Scientist: The target is a Thermoflexus protein, or possibly one domain of it, annotated as the cytotoxic translational repressor of a toxin-antitoxin stability system. Our binder is a 118-residue nanobody.

Target sequence: MLTIRFSRKALKDLERLPTKHRQQILEHIALLAEEANPRLTKIRHDRGLLLSHRAGEYRLYVQRGRGLLQILGIRKRNDAYR

Starting nanobody: EVQLQASGGGLVQPGGSLRLSCAASGITVSKYTMSWYRQAPGKQREVVATISSRGTKMYQDSVEGRFTISRDMAKNTVYLQMNSLKPEDTAVYFCNANNGKNPDDNYWGQGTQVTVSS

Predicted starting complex, target first:
Amino acid sequence: MLTIRFSRKALKDLERLPTKHRQQILEHIALLAEEANPRLTKIRHDRGLLLSHRAGEYRLYVQRGRGLLQILGIRKRNDAYR
Amino acid sequence: EVQLQASGGGLVQPGGSLRLSCAASGITVSKYTMSWYRQAPGKQREVVATISSRGTKMYQDSVEGRFTISRDMAKNTVYLQMNSLKPEDTAVYFCNANNGKNPDDNYWGQGTQVTVSS
């Protein structure tokens, strides 16, 4: 079970969401931290491994470390850069 | 009727400790995602710590390692142990209970003031 930590940016992203979606995101993060083999998609590795996870309408951007899962950002899936 | 009674705030010197309590009635805390939020003057309310219904603990990075969220099933109460307090922790702290399956199952307690000052 990983310890979860939110960056300042992720906190701002979280607080901008409608209350219902914020709550759904928090539940997804809790489940992600409990999974032995979480579904994480590699995005980038030039500054360490940057991963994403699909949470309903949103995508979570995360980094893993020593017993820690850092939540770096939350984006609505339609807002992803093309 | 759902009630969340937050208590344990106060005035403390930097480096000190406080323990906040959120006593719940009308819900069972183990069936909810329980969170502590805080709001400093002129700032938006922000999540500080969360414990999921499954017991997973989550923290804002500025408090990780200093704050510990926990719950007591027998007392139906959620706690926030705050150690190594800093002036930037000064805020009104709020308890929240949320059931992500039912959007109407979202409850807030009244705030308790925490002041960290020399």

Which site are we discussing?

Colleague: It includes the target's helical stretch from Thr19 to Glu34, the strand from Thr3 to Phe6, and nearby Arg8, Leu11 and Gln70. Numbering runs sequentially along each chain, without an antibody scheme. All structures and binding outcomes here come from computation, not experiment. Each candidate is compared with the incumbent, the best design so far. Initially that is the starting nanobody, which has no reliably modelled position on the target.

Scientist: True or false: T56W/Y59L, in the binder's CDR2 loop, strengthens binding.

Colleague: False; predicted binding gets weaker. One replacement adds a bulky ring and the other removes one, but neither design docks convincingly, so contacts cannot explain the decline.

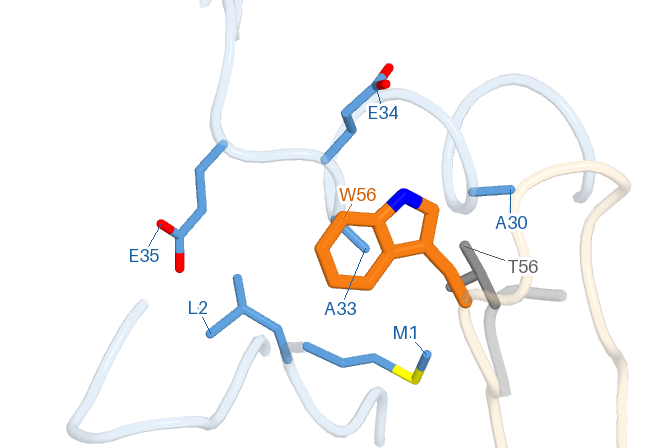
T56W near target Met1, Ala30 and Glu34, with the old side chain gray, the new one orange and target residues blue. Dashes in these pictures mark polar contacts in a single prediction; the description keeps to bonds found in a majority of the models.

Scientist: Does Y59H/P103G, in CDR2 and CDR3, hold onto the target as well as the incumbent?

Colleague: Yes, about as well in the prediction. Histidine offers a smaller ring and glycine a more flexible backbone, yet the placement stays uncertain. We keep the starting design.

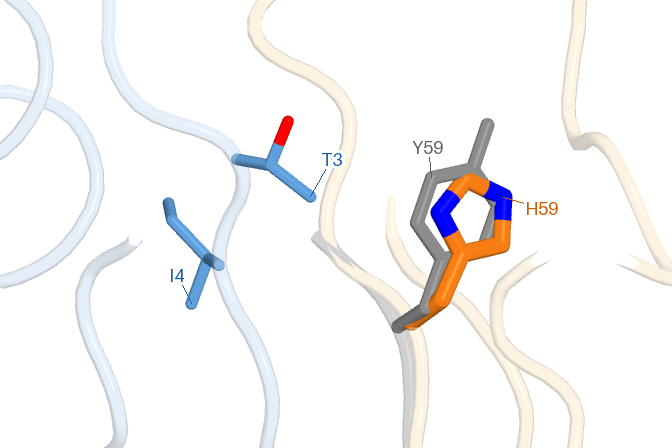
Y59H near target Thr3 and Ile4.

Scientist: Would R54I/G100R, also in CDR2 and CDR3, bind less well?

Colleague: Yes, it is expected to. This removes a positive charge from one loop and adds one to the other. Without a dependable pose, I cannot tell which matters.

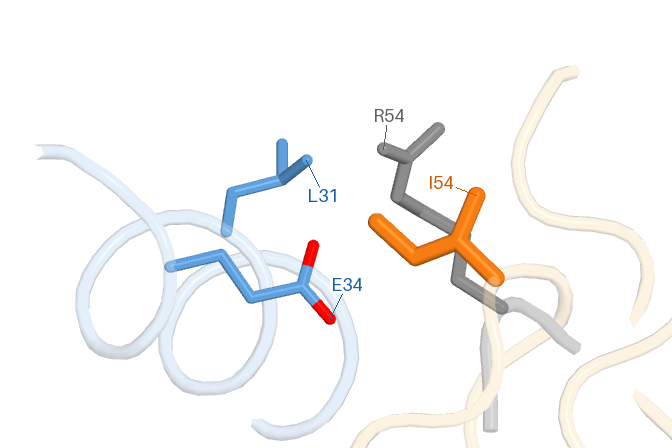
R54I near target Leu31 and Glu34.

Scientist: True or false: T56F/Y59L in CDR2 improves binding.

Colleague: False; computed binding weakens, and the pose remains unresolved. Both candidates with an aromatic residue at binder position 56 also carry Y59L, so the ring cannot be singled out.

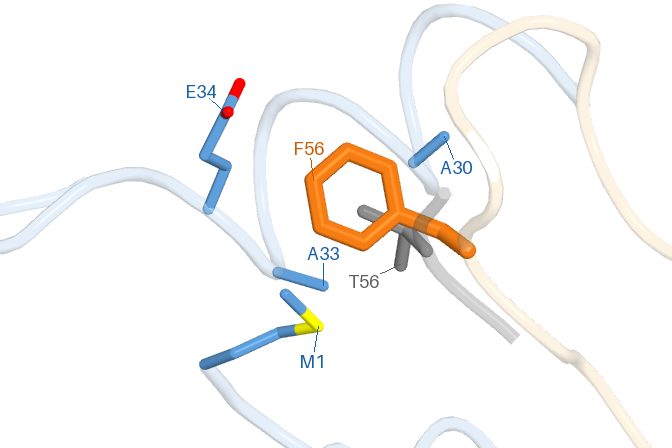
T56F near target Met1, Ala30, Ala33 and Glu34.

Scientist: Does the CDR2 pair S52G/R54K preserve the incumbent's hold?

Colleague: No, it is predicted to hold less well. Glycine drops serine's hydroxyl, while lysine keeps arginine's charge with fewer hydrogen-bond donors. There are no trustworthy contacts to compare.

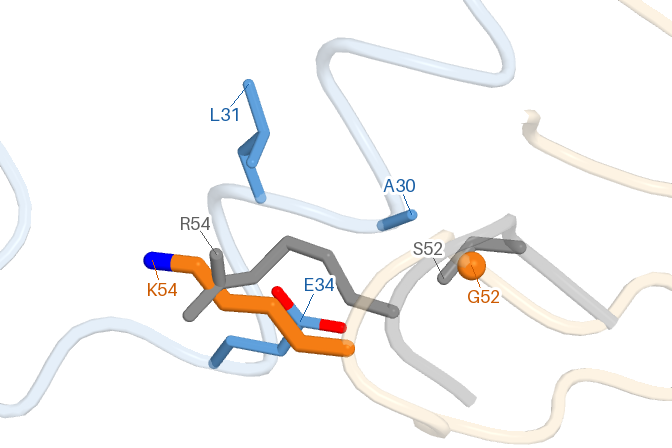
S52G/R54K near target Ala30, Leu31 and Glu34.

Scientist: Would K57L alone, in CDR2, bind less well?

Colleague: No, about as well, by prediction. Exchanging this charged side chain for a hydrophobic one does not settle the nanobody on the target, and the incumbent stays.

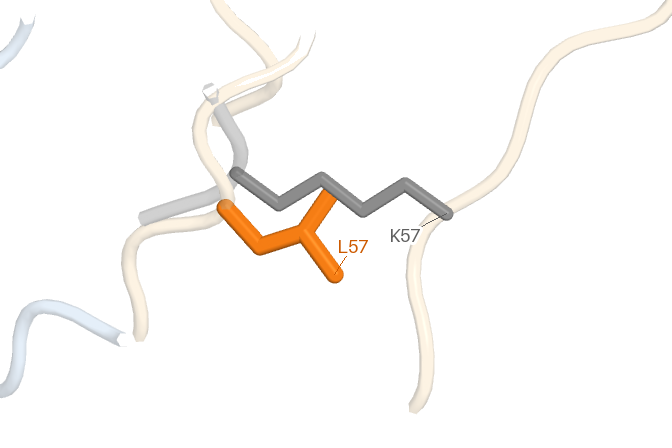
K57L, with no target residue close enough to draw.

Scientist: True or false: S52D/R54K in CDR2 tightens binding.

Colleague: False; modelled binding is weaker. Aspartate adds a negative charge, and the docking is still ambiguous. R54K is common to this candidate and S52G/R54K, which makes it a suspect, though it never appears alone.

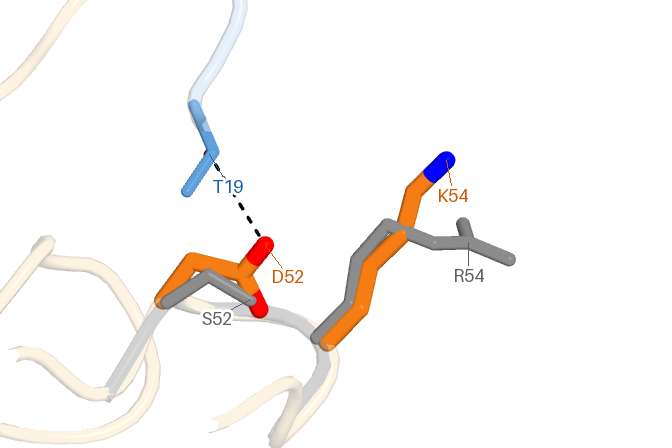
S52D/R54K near target Thr19, with the old binder laid onto the new pose.

Scientist: With M58L in CDR2, does the nanobody hold on as well as before?

Colleague: No, its predicted hold is weaker. Both residues are hydrophobic, so methionine's longer, more flexible shape may matter. That is only an inference, since neither design has a settled pose.

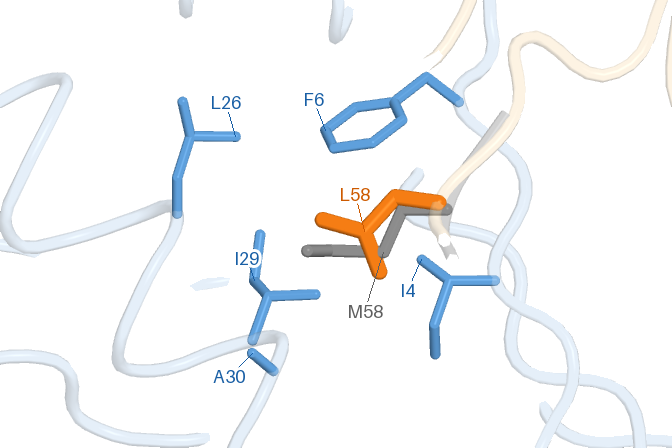
M58L near target Ile4, Phe6, Leu26, Ile29 and Ala30.

Scientist: Would K57L/N98I/G100A, with one replacement in CDR2 and two in CDR3, bind less well?

Colleague: No, it is predicted to bind far better, and becomes the incumbent. A credible pose now emerges. The binder's Leu57 forms a backbone-to-backbone hydrogen bond with target Ile4. Its Ile98 rests against target Gln23, and Ala100 grazes target Gln23 and Glu27.

CDR2 thus meets the target's strand while CDR3 meets its helix. Isoleucine may suit the nonpolar part of the glutamine side chain, and alanine may restrain the loop. K57L makes little difference alone, which suggests that at least one CDR3 replacement is needed, but not which.

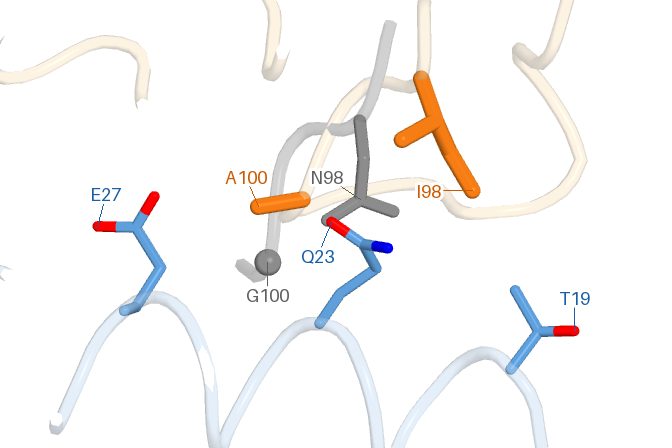
N98I/G100A near target Thr19, Gln23 and Glu27.

Scientist: True or false: adding P103A/D105E in CDR3 strengthens binding.

Colleague: True, predicted binding improves, and both are carried forward. Binder Pro103 contacts only target Lys20, whereas alanine lies against Thr19, Lys20 and Gln23. Binder Thr33, in CDR1, also gains a hydrogen bond to target Gln23. Neither acidic residue at position 105 makes a persistent contact. Removing proline's ring may let the loop settle along the helix, though an indirect effect of D105E remains possible.

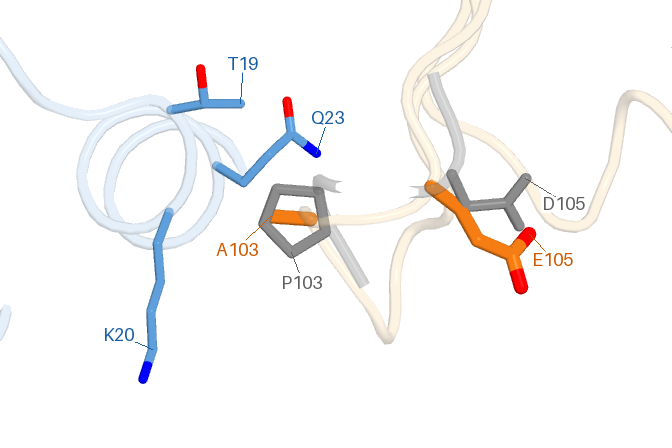
P103A/D105E near target Thr19, Lys20 and Gln23.

Scientist: Does S52N/L57P/I98L, across CDR2 and CDR3, hold on as well?

Colleague: No, less well in the model. Binder Asn52 brushes target Glu27 as well as the Ala30 that serine brushes. Leu98 keeps isoleucine's contact with target Gln23, adding a backbone hydrogen bond to it and packing with Thr19. However, Pro57 only skims target Met1 and Ile4, losing the backbone bond to Ile4.

Elsewhere, binder Met58 loses target Ile29 and binder Tyr59 loses target Thr3. Binder Thr56 trades its hydrogen bond to target Ala30 for one to Glu34. Proline lacks a backbone NH and may disturb the strand pairing, but these three replacements cannot be separated.

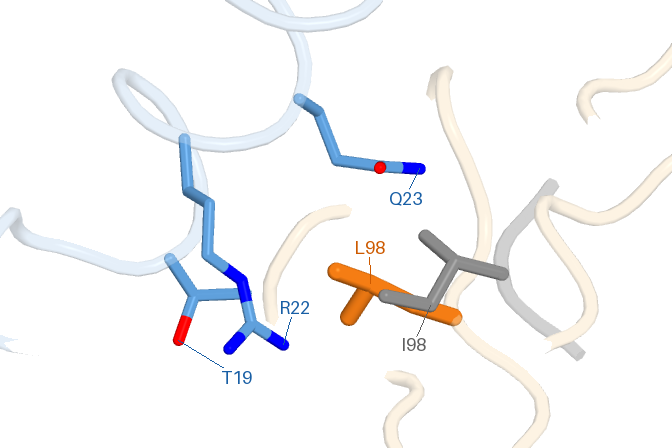
I98L near target Thr19, Arg22 and Gln23.

Scientist: Would T56V in CDR2 bind less well?

Colleague: No, the prediction is about level, so we keep threonine. It packs against target Ala30 and hydrogen-bonds to that residue's backbone. Valine is similar in shape but lacks the hydroxyl, and sits against target Met1, Ala30 and Ala33. Binder Thr33 also picks up a hydrogen bond to target Glu27. These gains plausibly offset the lost bond.

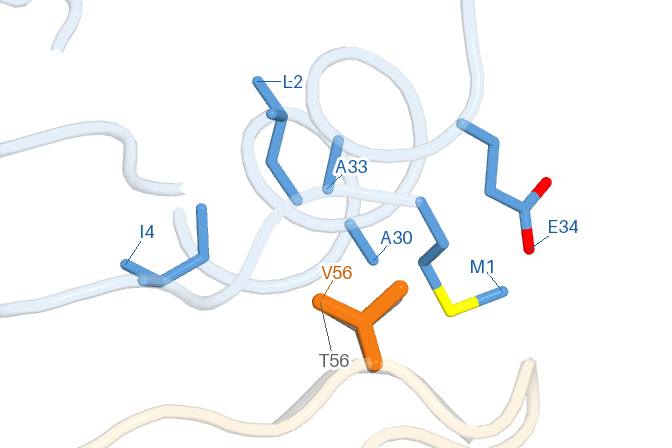
T56V near target Met1, Ala30, Ala33 and Glu34.

Scientist: True or false: I98Q/N99L in CDR3 improves binding.

Colleague: False; predicted binding becomes far weaker. In the incumbent, Ile98 leans on target Gln23 and Asn99 only just reaches it. After the exchange, there is no longer a reliable pose. Losing a compact hydrophobic residue at 98 is a plausible cause, but leucine at 99 could also upset the loop.

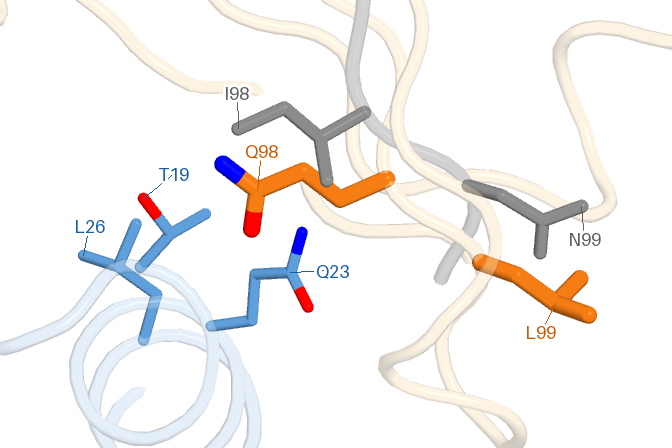
I98Q/N99L near target Thr19, Gln23 and Leu26.

Scientist: Does S52I in CDR2 hold on as well as the incumbent?

Colleague: Yes, and even better by prediction, so it takes over. Serine hardly reaches target Ala30, while isoleucine packs against target Leu26, a natural hydrophobic partner. New contacts also join binder Gln60 to target Arg8, binder Glu64 to target Thr3, and binder Ile98 to target Thr19.

The binder gives up Arg54's packing with target Leu31, Thr56's hydrogen bond to target Ala30, and Leu57's backbone bond to target Ile4. Better packing apparently outweighs those losses, so the bond at 57 is not indispensable.

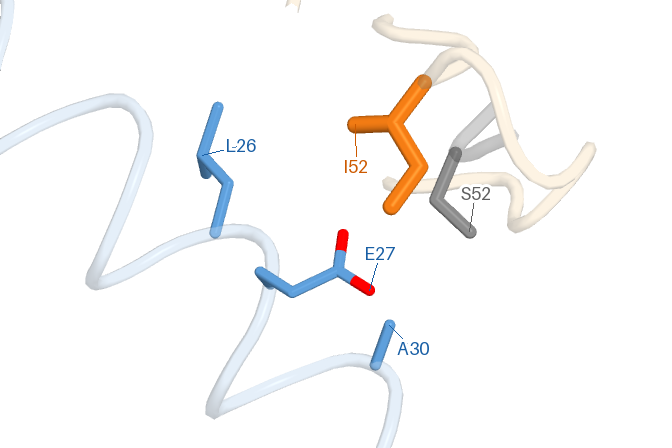
S52I near target Leu26, Glu27 and Ala30.

Scientist: Would T33V in CDR1 bind less well?

Colleague: Yes, far less well, the model predicts. Valine still packs against target Gln23 but cannot make threonine's hydrogen bond to it. A new bond from the backbone of binder Asn99 to Gln23 does not compensate. This single replacement points to the hydroxyl as important here, although the same exchange is tolerated at position 56.

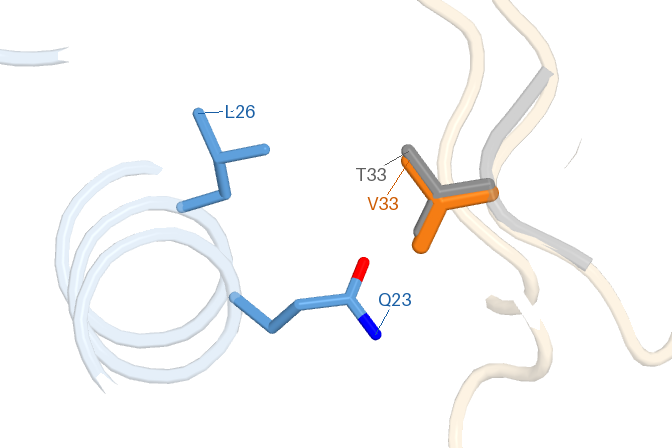
T33V near target Gln23 and Leu26.

Scientist: True or false: Y59N/N99Y, in CDR2 and CDR3, strengthens binding.

Colleague: False; computed binding drops. Binder Asn59 retains tyrosine's backbone hydrogen bonds with target Ile4 and Phe6, and Tyr99, like asparagine, only grazes target Gln23. The losses are in the framework: binder Gln60 stops packing with target Arg8, and binder Asp61 loses its packing and salt bridge with target Arg5. Either replacement might shift that neighboring segment.

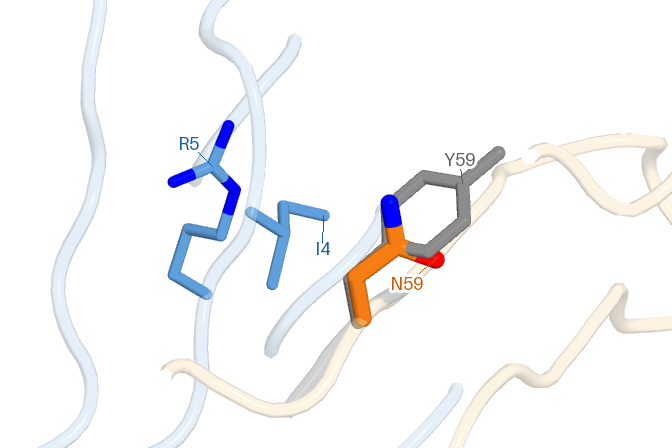
Y59N near target Ile4 and Arg5.

Scientist: Does the CDR2 pair L57Y/Y59I maintain the hold?

Colleague: No, its predicted hold is far weaker. Binder Tyr57 skims target Ile4 as leucine does, and Ile59 keeps the backbone bonds to target Ile4 and Phe6. Binder Thr56 gains a hydrogen bond to target Glu34, while binder Gln60 and Glu64 lose their packing with target Arg8 and Thr3, respectively. These modest changes do not fully explain so large a drop.

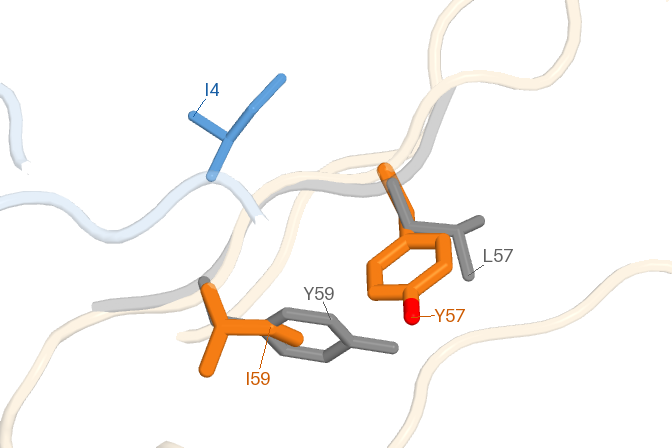
L57Y/Y59I near target Ile4.

Scientist: Would T33S/T56N, in CDR1 and CDR2, bind less well?

Colleague: Yes, less well in the prediction. Binder Ser33 keeps the hydrogen bond to target Gln23 but loses threonine's packing. Binder Asn56 stays against target Ala30 and hydrogen-bonds to Glu34, but leaves Met1. Each replacement removes a methyl group and a packing contact, so either could contribute.

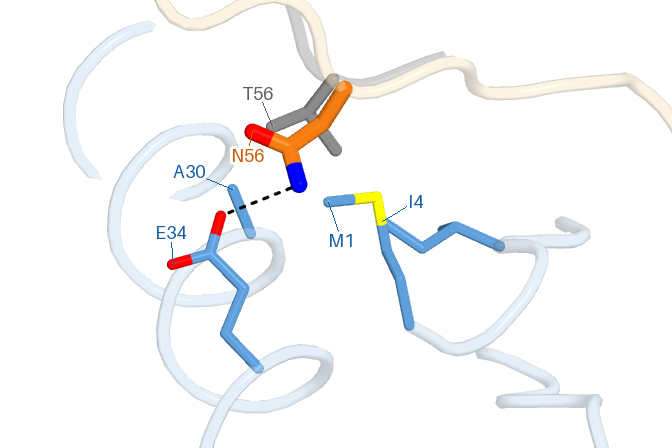
T56N near target Met1, Ala30 and Glu34.

Scientist: Which design is best overall?

Colleague: The incumbent carrying S52I/K57L/N98I/G100A/P103A/D105E. It has a confidently modelled interface and is predicted to bind far better than the start.

Final sequence: EVQLQASGGGLVQPGGSLRLSCAASGITVSKYTMSWYRQAPGKQREVVATIISRGTLMYQDSVEGRFTISRDMAKNTVYLQMNSLKPEDTAVYFCNAINAKNADENYWGQGTQVTVSS

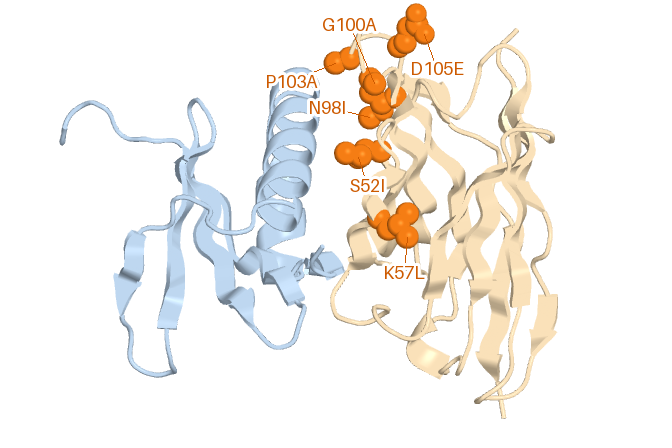
The whole final complex, with the target pale blue, the binder pale orange and side chains that differ from the start as orange spheres.

Scientist: What does this target want from a binder?

Colleague: The predictions favor gripping its helix and strand together. Along the helix, they favor threonine at binder position 33, offering target Gln23 both a hydrogen bond and packing. Hydrophobic Ile52 meets target Leu26, Ile98 meets Thr19 and Gln23, and small Ala103 meets Thr19 and Lys20. Binder position 56 accepted either threonine or valine beside target Ala30, and positively charged Arg54 forms salt bridges with target Glu27 and Glu34.

Between helix and strand, the binder's flexible Met58 packs against target Ile4, Phe6, Leu26, Ile29 and Ala30. Binder Tyr59 pairs with the strand through its backbone, and no candidate replacing it improves the prediction.

The framework contributes too. Its acidic Asp61 and Glu64 pair with target Arg5, and Glu46 with target Arg8, while Val47 and Gln60 rest against target Leu11. Binder Arg38 lies near target Arg8, a possible repulsion that no candidate addresses.

The predictions argue most directly against removing the hydroxyl at 33 and, in the starting design, against leucine at 58. Replacing Arg54, putting proline or tyrosine at 57, or making 98 polar also looks unfavorable, though that evidence comes only from combined replacements. They favor snug packing with the key polar contacts intact, since an extra hydrogen bond does not reliably make up for contacts lost elsewhere.